A tryptophan on a loop of the target, an MmcQ-like protein, is the landmark of this site, and the starting nanobody gathers framework residues and all three CDR loops around it. Nearby strands offer methionines and positively charged side chains.

Target sequence: MPDAEDVRRIALSLPDTTEKVAWSMPTFRVAGKMFATLPEDETSIAVRCPKEERDELALAEPEKFWIAGHEAQFAWVRVRLAALEDEGELRDILADSWRQAAPPRLLEAHPRLGLPPEEARSGRSPRP

Starting binder: EVQLVESGGGLVQPGGSLRLSCAASGSTISDYSTAWYRQAPGKGRELVAGILDEDFILYADSVKGRFTISRDNAKNTLYLQMNSLRPEDTAVYYCAFQPNDPDTPDDLDYWGQGTLVTVSS

Co-folded model of the target and the binder:
């Protein structure tokens, strides 16, 4: 079951990723653009997720994904760490978000990073 | 040099509304993570609401549904709309700007002078 230290370690392993604390909350940024946060209670993260996919995830797995009401107008989803199966699921979620924020040069350098394996894909992204 | 000037505080009855403004000069507001903090007498400062990276918004649980943070990039101004005010919202309210640039120190913050909000019958 992943925890806050796993979030930090995995996020910082992604290319060109730094941590910057904003208003007492760690944020993870690729080339300065935010793709994940670790709220102070350390039980969840917020990651980028297209609105349609986010809505489907929150409906299908509400114990794992939810939408903060004030963020409904933006493409973010909240993820409950205790509901994740393993670090691999956490890595897939973080890498998918990284890809949404990464500049073109990094996407060109890492063309498969943050994409699901084609043969393993059977549904929506991000996948646990 | 970044300078922040708050306005809009005052005395209001419970259930009332106020709109705080924080006018920024010497900076472009979209280059910053921006927030409102408040400090009640005898207490530490607490985050009220924040905007990180333009599209991520935070609210303290105590103000969710009553307060709305927003900003106008063309006017270089941060706002806090406070509705359904309660006596426990009485505090000095501060705006704060932190550079988004990852090369800046995490503790490089710019703060306004504060504006007093008093909610009393």
């Amino acid at each position: 079951m992943p925890d806050a230290e796993d979030v930090r370690r995995i996020a910082l392993s992604l290319p060109d990723t730094t941590e910057k604390v904003a208003w007492s909350m760690p944020t993870f940024r690729v080339a300065g653009k935010m793709f994940a946060t670790l709220p102070e209670d350390e039980t969840s993260i917020a990651v980028r997720c297209p609105k349609e996919e986010r809505d489907e995830l929150a409906l299908a797995e509400p114990e794992k994904f939810w939408i903060a009401g004030h963020e409904a107008q933006f493409a973010w989803v909240r993820v409950r760490l205790a509901a994740l199966e393993d670090e691999g699921e956490l890595r897939d979620i973080l890498a998918d978000s990284w890809r949404q924020a990464a500049p073109p040069r990094l996407l060109e350098a890492h063309p498969r990073l943050g994409l699901p394996p084609e043969e393993a894909r059977s549904g929506r992204s991000p996948r646990p | 040099e970044v300078q922040l000037v708050e306005s809009g505080g005052g005395l209001v009855q419970p259930g009332g509304s106020l709109r705080l403004s924080c006018a920024a000069s010497g900076s472009t507001i979209s280059d910053y993570s921006t927030a409102w903090y408040r400090q009640a007498p005898g207490k530490g400062r607490e985050l009220v609401a924040g905007i990180l990276d333009e599209d991520f918004i935070l609210y303290a649980d105590s103000v969710k549904g009553r307060f709305t943070i927003s900003r106008d990039n063309a006017k270089n101004t941060l706002y806090l709309q406070m509705n359904s005010l309660r006596p426990e919202d009485t505090a000095v309210y501060y705006c704060a700007f932190q550079p988004n640039d990852p090369d800046t120190p995490d503790d490089l913050d710019y703060w306004g002078q504060g504006t007093l909000v008093t909610v009393s019958s």

Numbering runs sequentially along each chain, not by an antibody scheme, which makes that target tryptophan Trp23. All structures and binding outcomes here are computational estimates, and none has been measured. Each trial edits the current lead, the best binder up to that point.

What does Ser33→Trp/Ala96→Met/Asp101→Gln do to the starting binder, where Ser33 and Ala96 rest against target Trp23 and Asp101 grazes target Lys20?

Prediction: A large loss, with no reliable model of the complex. Two bulkier side chains may crowd Trp23, though no edit can be blamed individually.

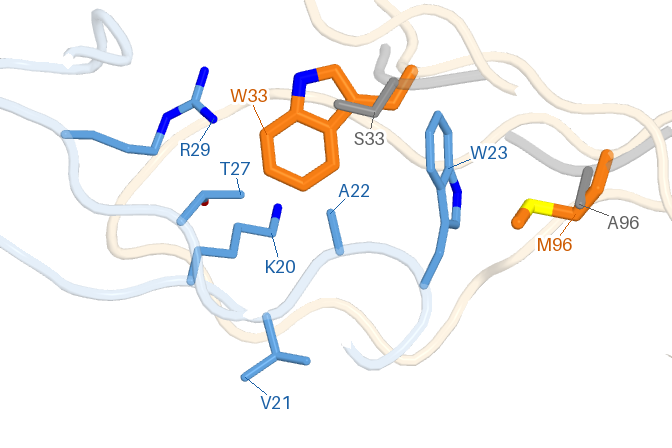
Ser33→Trp/Ala96→Met near target Trp23, with old side chains gray, new ones orange and target residues blue. These views use one predicted model apiece and draw its polar contacts as dashes; a bond that most other predictions lack is treated as absent in the text.

How does Glu54→Gln/Asp106→Glu/Asp109→Ile fare? Binder Glu54 and Asp109 only brush target Phe74 and Trp23, respectively, while Asp106 forms a salt bridge with target Lys20 and touches Val21.

Prediction: The computed effect is positive, and this becomes the current lead. Ile109 packs against Trp23, and binder Thr34 gains a backbone hydrogen bond to it. Glu106 touches Lys20 and Val21, exchanging the salt bridge for a hydrogen bond to the Val21 backbone. A nonpolar neighbor plausibly suits the tryptophan better than a carboxylate, but the three edits share the credit.

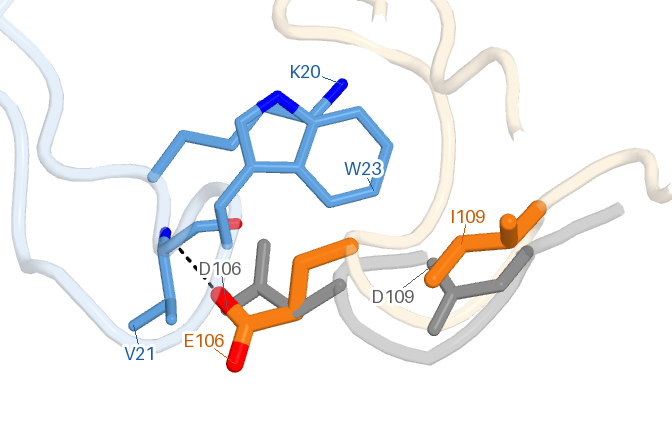
Asp106→Glu/Asp109→Ile beside target Lys20, Val21 and Trp23.

Does Pro102→Ala matter, given that this CDR3 proline lies against target Gly32?

Prediction: Modelled affinity is essentially unchanged, and the current lead stays. Alanine makes no lasting contact, so the touch on Gly32 probably contributes little.

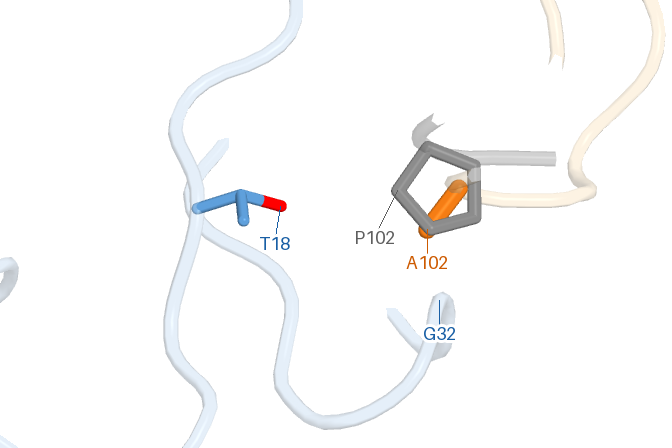
Pro102→Ala near target Thr18 and Gly32.

What about Ser33→His/Ala35→Ser/Pro102→Ile, which alters two CDR1 neighbors of target Trp23 along with that same proline?

Prediction: Computed affinity decreases sharply, and no dependable binding pose emerges. Histidine's bulk or serine's polarity may disturb the space around Trp23, although the edits cannot be separated.

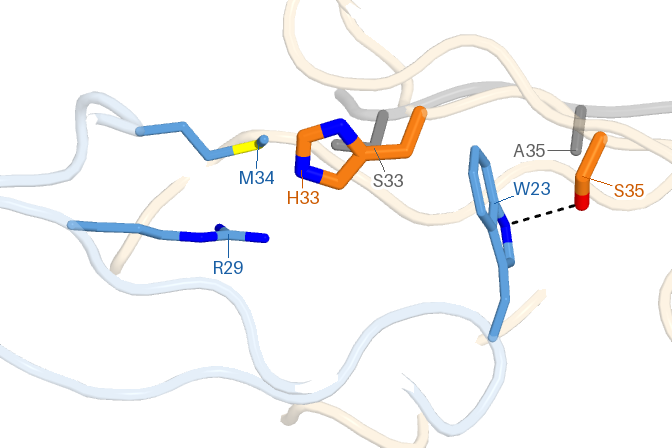
Ser33→His/Ala35→Ser with target Trp23, Arg29 and Met34.

What follows from Ala35→Phe/Phe56→Tyr/Ile109→Leu? Binder Ala35 and Ile109 flank target Trp23, while Phe56 in CDR2 sits among target Met25, Met34, Thr37, Ala46, Glu71 and Trp76.

Prediction: The combination is computed to be very unfavorable and is dropped. The binder cannot be placed with confidence, so it is only a guess that a ring at position 35 takes space Trp23 needs.

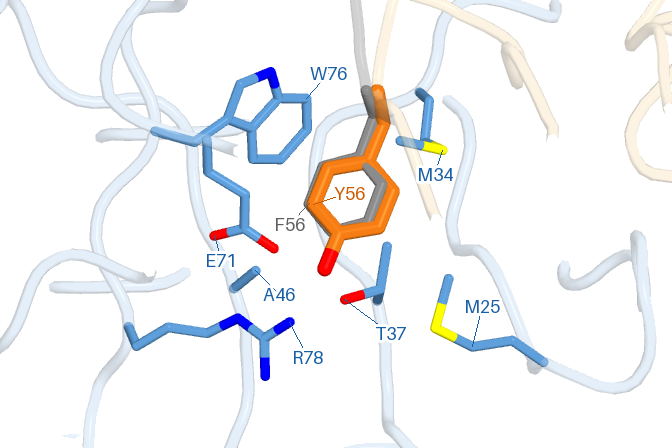
Phe56→Tyr laid onto the earlier design's pose, among target Met34, Glu71 and Trp76.

What happens with Ser33→Asp alone, at a CDR1 serine whose contact is target Trp23?

Prediction: Modelled affinity increases, and the edit is carried forward. Asp33 keeps the Trp23 contact, adds target Ala22, and forms salt bridges with target Lys20 and Arg29. A short acid between two positive charges apparently outweighs the loss of backbone hydrogen bonds from binder Asp101 and Thr104 to Lys20.

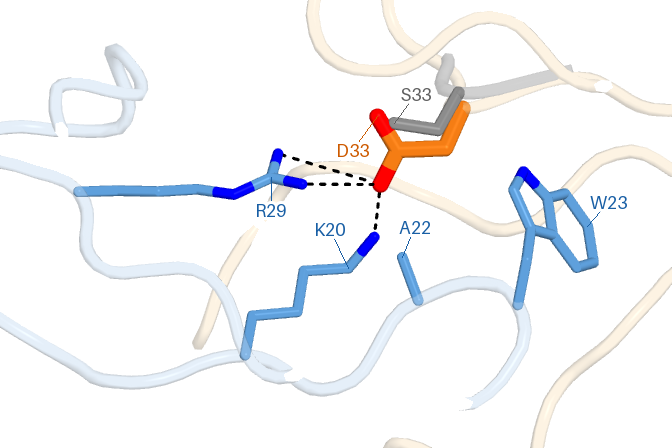
Ser33→Asp with target Lys20, Ala22, Trp23 and Arg29.

How does the interface respond to Leu52→Gly, where the CDR2 leucine contacts target Ala22, Trp23 and Met34?

Prediction: The computed effect is strongly negative. Glycine hardly reaches Trp23, and binder Ala35 and Tyr37 lose their contacts with it too, suggesting that the leucine helps seat the tryptophan against its other partners.

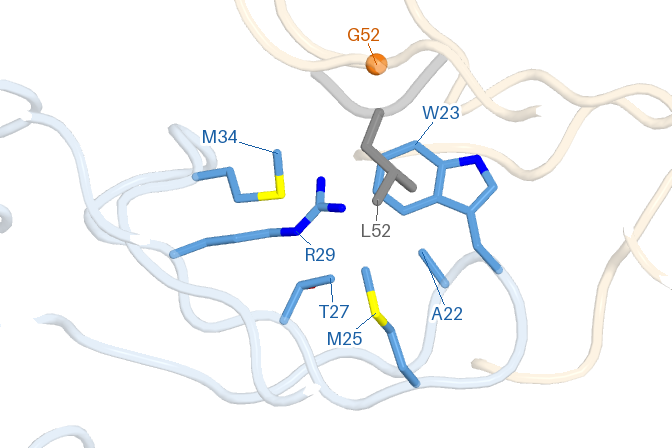
Leu52→Gly near target Ala22, Trp23 and Met34.

And Leu52→Tyr, at the same leucine between target Ala22, Trp23 and Met34?

Prediction: A large loss again, so leucine stays. Tyrosine keeps all three contacts and also touches target Met25, so the contacts do not explain the result. Its rigid, polar-tipped ring may simply fit less well.

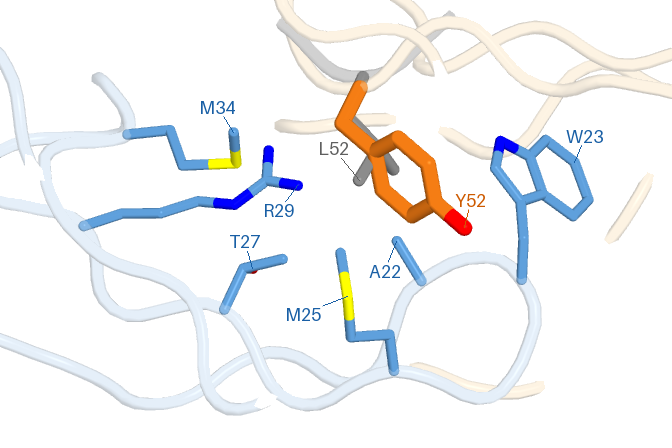
Leu52→Tyr near target Ala22, Trp23, Met25 and Met34.

What comes of Leu52→Gly/Phe97→Arg/Pro99→Tyr? Besides that leucine, it replaces Phe97, which skims target Trp23, and Pro99, whose backbone hydrogen-bonds to target Lys20.

Prediction: Expected affinity decreases steeply, and the pose is too uncertain to read. Glycine at 52 was already costly alone, so this says little about the two CDR3 edits.

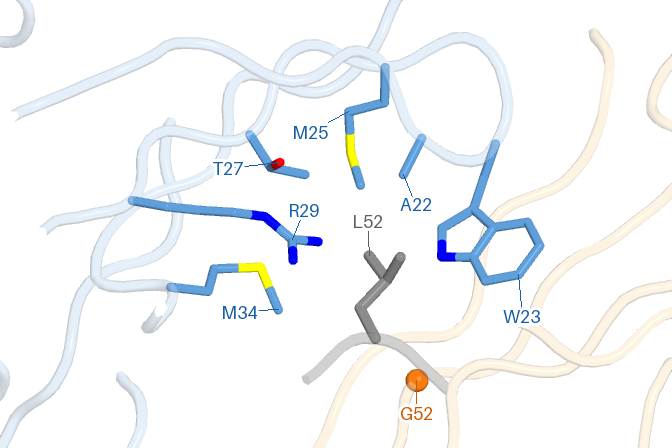
Leu52→Gly with target Trp23, Thr27 and Met34.

Does Glu106→Asp, a return to the starting residue, change anything? In the current lead, Glu106 has only glancing contact with target Glu19, Lys20 and Val21.

Prediction: The computed effect is neutral, and Glu106 remains. Asp106 forms a salt bridge with Lys20 and a hydrogen bond to the Val21 backbone, but binder Asp33 loses its own bridge to Lys20. The two acids seem to compete for one lysine.

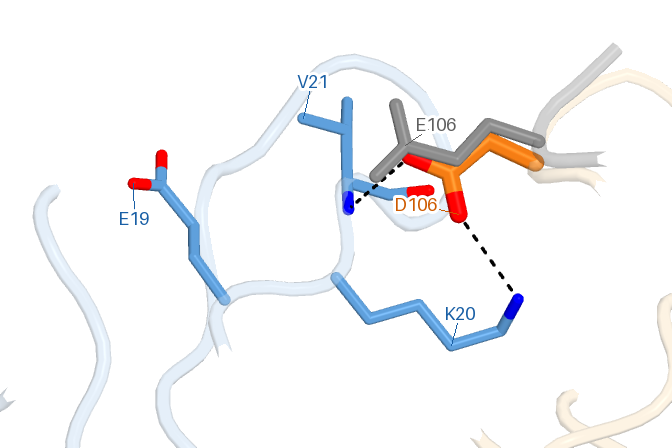
Glu106→Asp beside target Glu19, Lys20 and Val21.

What does Ile51→Phe bring, at a CDR2 position that scarcely meets target Trp23?

Prediction: A gain in modelled affinity, and Phe51 joins the current lead. Its backbone hydrogen-bonds to Trp23, and binder Leu52 regains a contact with target Thr27, while binder Gln98 loses a hydrogen bond to target Val21. The ring probably acts indirectly, by adjusting how CDR2 sits.

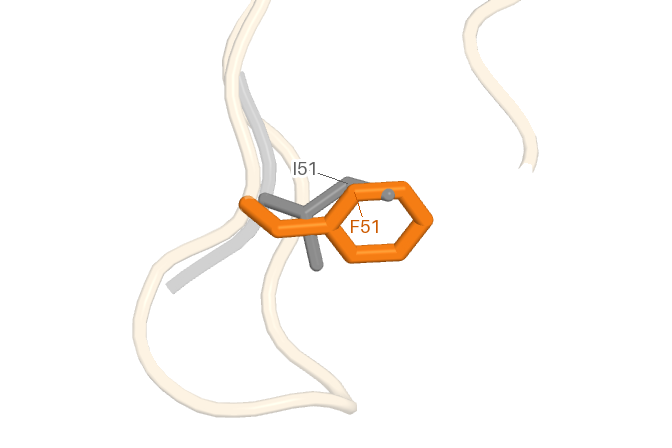
Ile51→Phe, with no target residue close enough to be drawn.

What if Phe51→Pro is made at this position, whose backbone now bonds to target Trp23?

Prediction: The edit is computed to be highly unfavorable. That hydrogen bond disappears, as does the one from binder Thr34 to Trp23. Proline lacks an amide hydrogen and restricts the backbone, either of which could upset this arrangement.

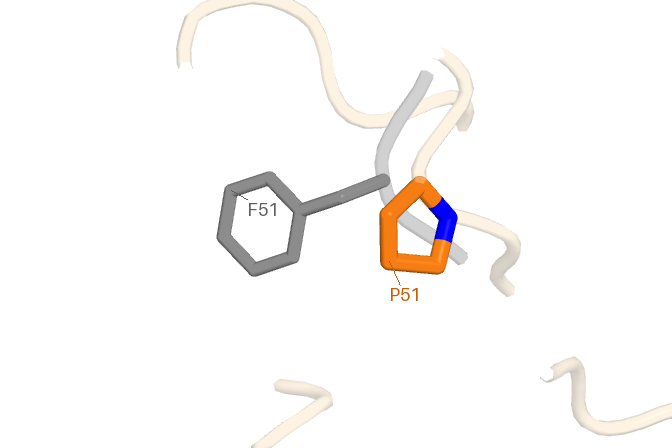
Phe51→Pro, with no target residue within drawing range.

Where does Asp33→Ser/Phe56→Tyr/Leu58→His take the design? Binder Asp33 pairs with target Lys20 and Arg29, Phe56 occupies the patch around target Met34 and Trp76, and Leu58 touches target Trp23 and Met25.

Prediction: The modelled effect is negative, and the edits are not kept. Ser33 hydrogen-bonds to Arg29 but forms no salt bridges, Tyr56 keeps its packing and adds a hydrogen bond to target Glu71, and His58 retains only Met25. Given the earlier single edit at 33, the lost charge is likely part of the cost.

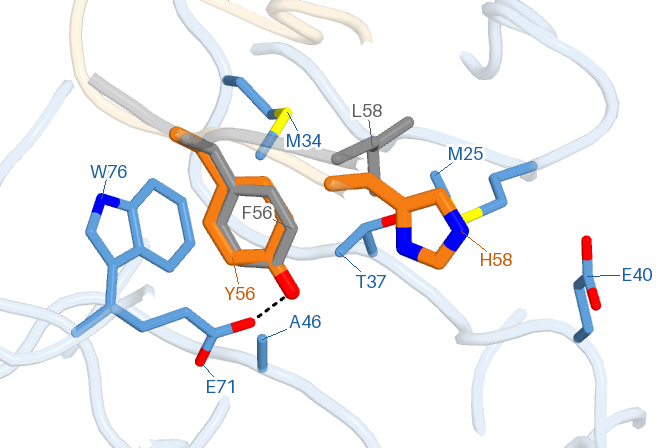
Phe56→Tyr/Leu58→His among target Met25, Met34, Glu71 and Trp76.

How does Phe56→Arg fare, where the ring meets target Met34, Thr37, Ala46, Glu71 and Trp76?

Prediction: Computed affinity decreases greatly. Arginine forms a salt bridge with Glu71 and a hydrogen bond with Thr37, but lies close to target Arg78, and binder Asp53 loses its salt bridge to target Arg48. Repulsion and the cost of placing a charge in a largely nonpolar patch probably exceed the benefit.

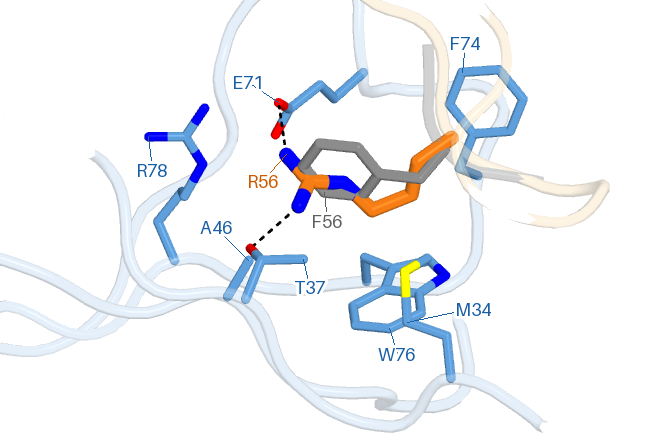
Phe56→Arg with target Thr37, Glu71, Trp76 and Arg78.

What results from Leu52→Asn/Tyr59→Leu/Glu106→Asp? Binder Leu52 now contacts target Ala22, Met25, Thr27 and Met34, Tyr59 leans on target His70, and Glu106 bonds to the backbone of target Val21.

Prediction: A large loss, and the current lead stands. Asn52 touches only target Trp23, Leu59 keeps His70, and Asp106 again takes target Lys20 from binder Asp33. Binder Phe51 also loses its hydrogen bond. Lost nonpolar packing at 52 is the likeliest cause, though this trial does not isolate it.

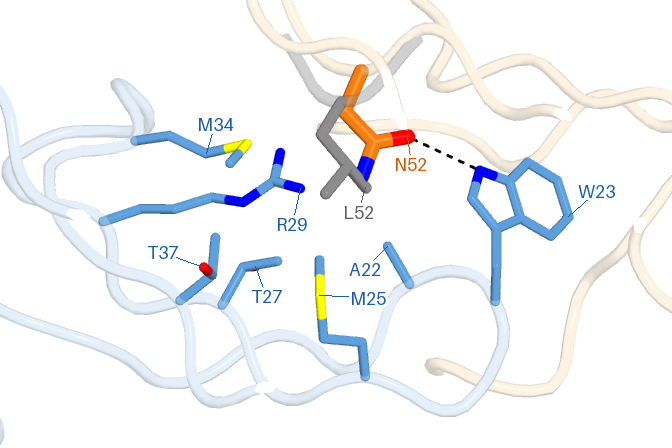
Leu52→Asn near target Ala22, Trp23, Met25 and Met34.

The best design overall carries Ser33→Asp/Ile51→Phe/Glu54→Gln/Asp106→Glu/Asp109→Ile. It has a confidently modelled interface and a large predicted gain over the start.

Final binder: EVQLVESGGGLVQPGGSLRLSCAASGSTISDYDTAWYRQAPGKGRELVAGFLDQDFILYADSVKGRFTISRDNAKNTLYLQMNSLRPEDTAVYYCAFQPNDPDTPEDLIYWGQGTLVTVSS

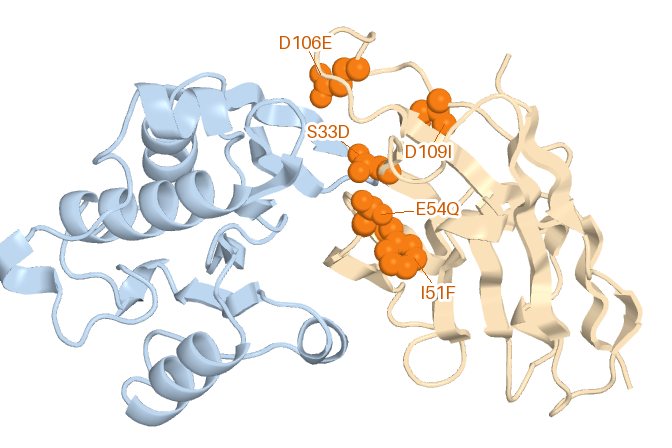
The whole final complex, target pale blue and binder pale orange, with side chains that differ from the start as orange spheres.

The predictions favor a binder that encloses target Trp23 with small residues at 35 and 96 and the hydrophobic side chains of Tyr37, Leu47, Leu58 and Ile109. They favor aspartate at binder position 33, reaching target Lys20 and Arg29, and phenylalanine at 51, whose backbone bonds to Trp23. Position 52 does best with leucine among the residues tried. Binder Phe56 suits the patch around target Met34 and Trp76, with binder Asp53 and Asp55 paired to target Arg48. There is more freedom at 102, which accepts alanine, and at 106, where either acid serves.

The same predictions argue against glycine or tyrosine at 52, proline at 51 and arginine at 56. Asparagine at 52 and bulky residues at 33, 35 or 96 also look risky, though they appear only in combined edits.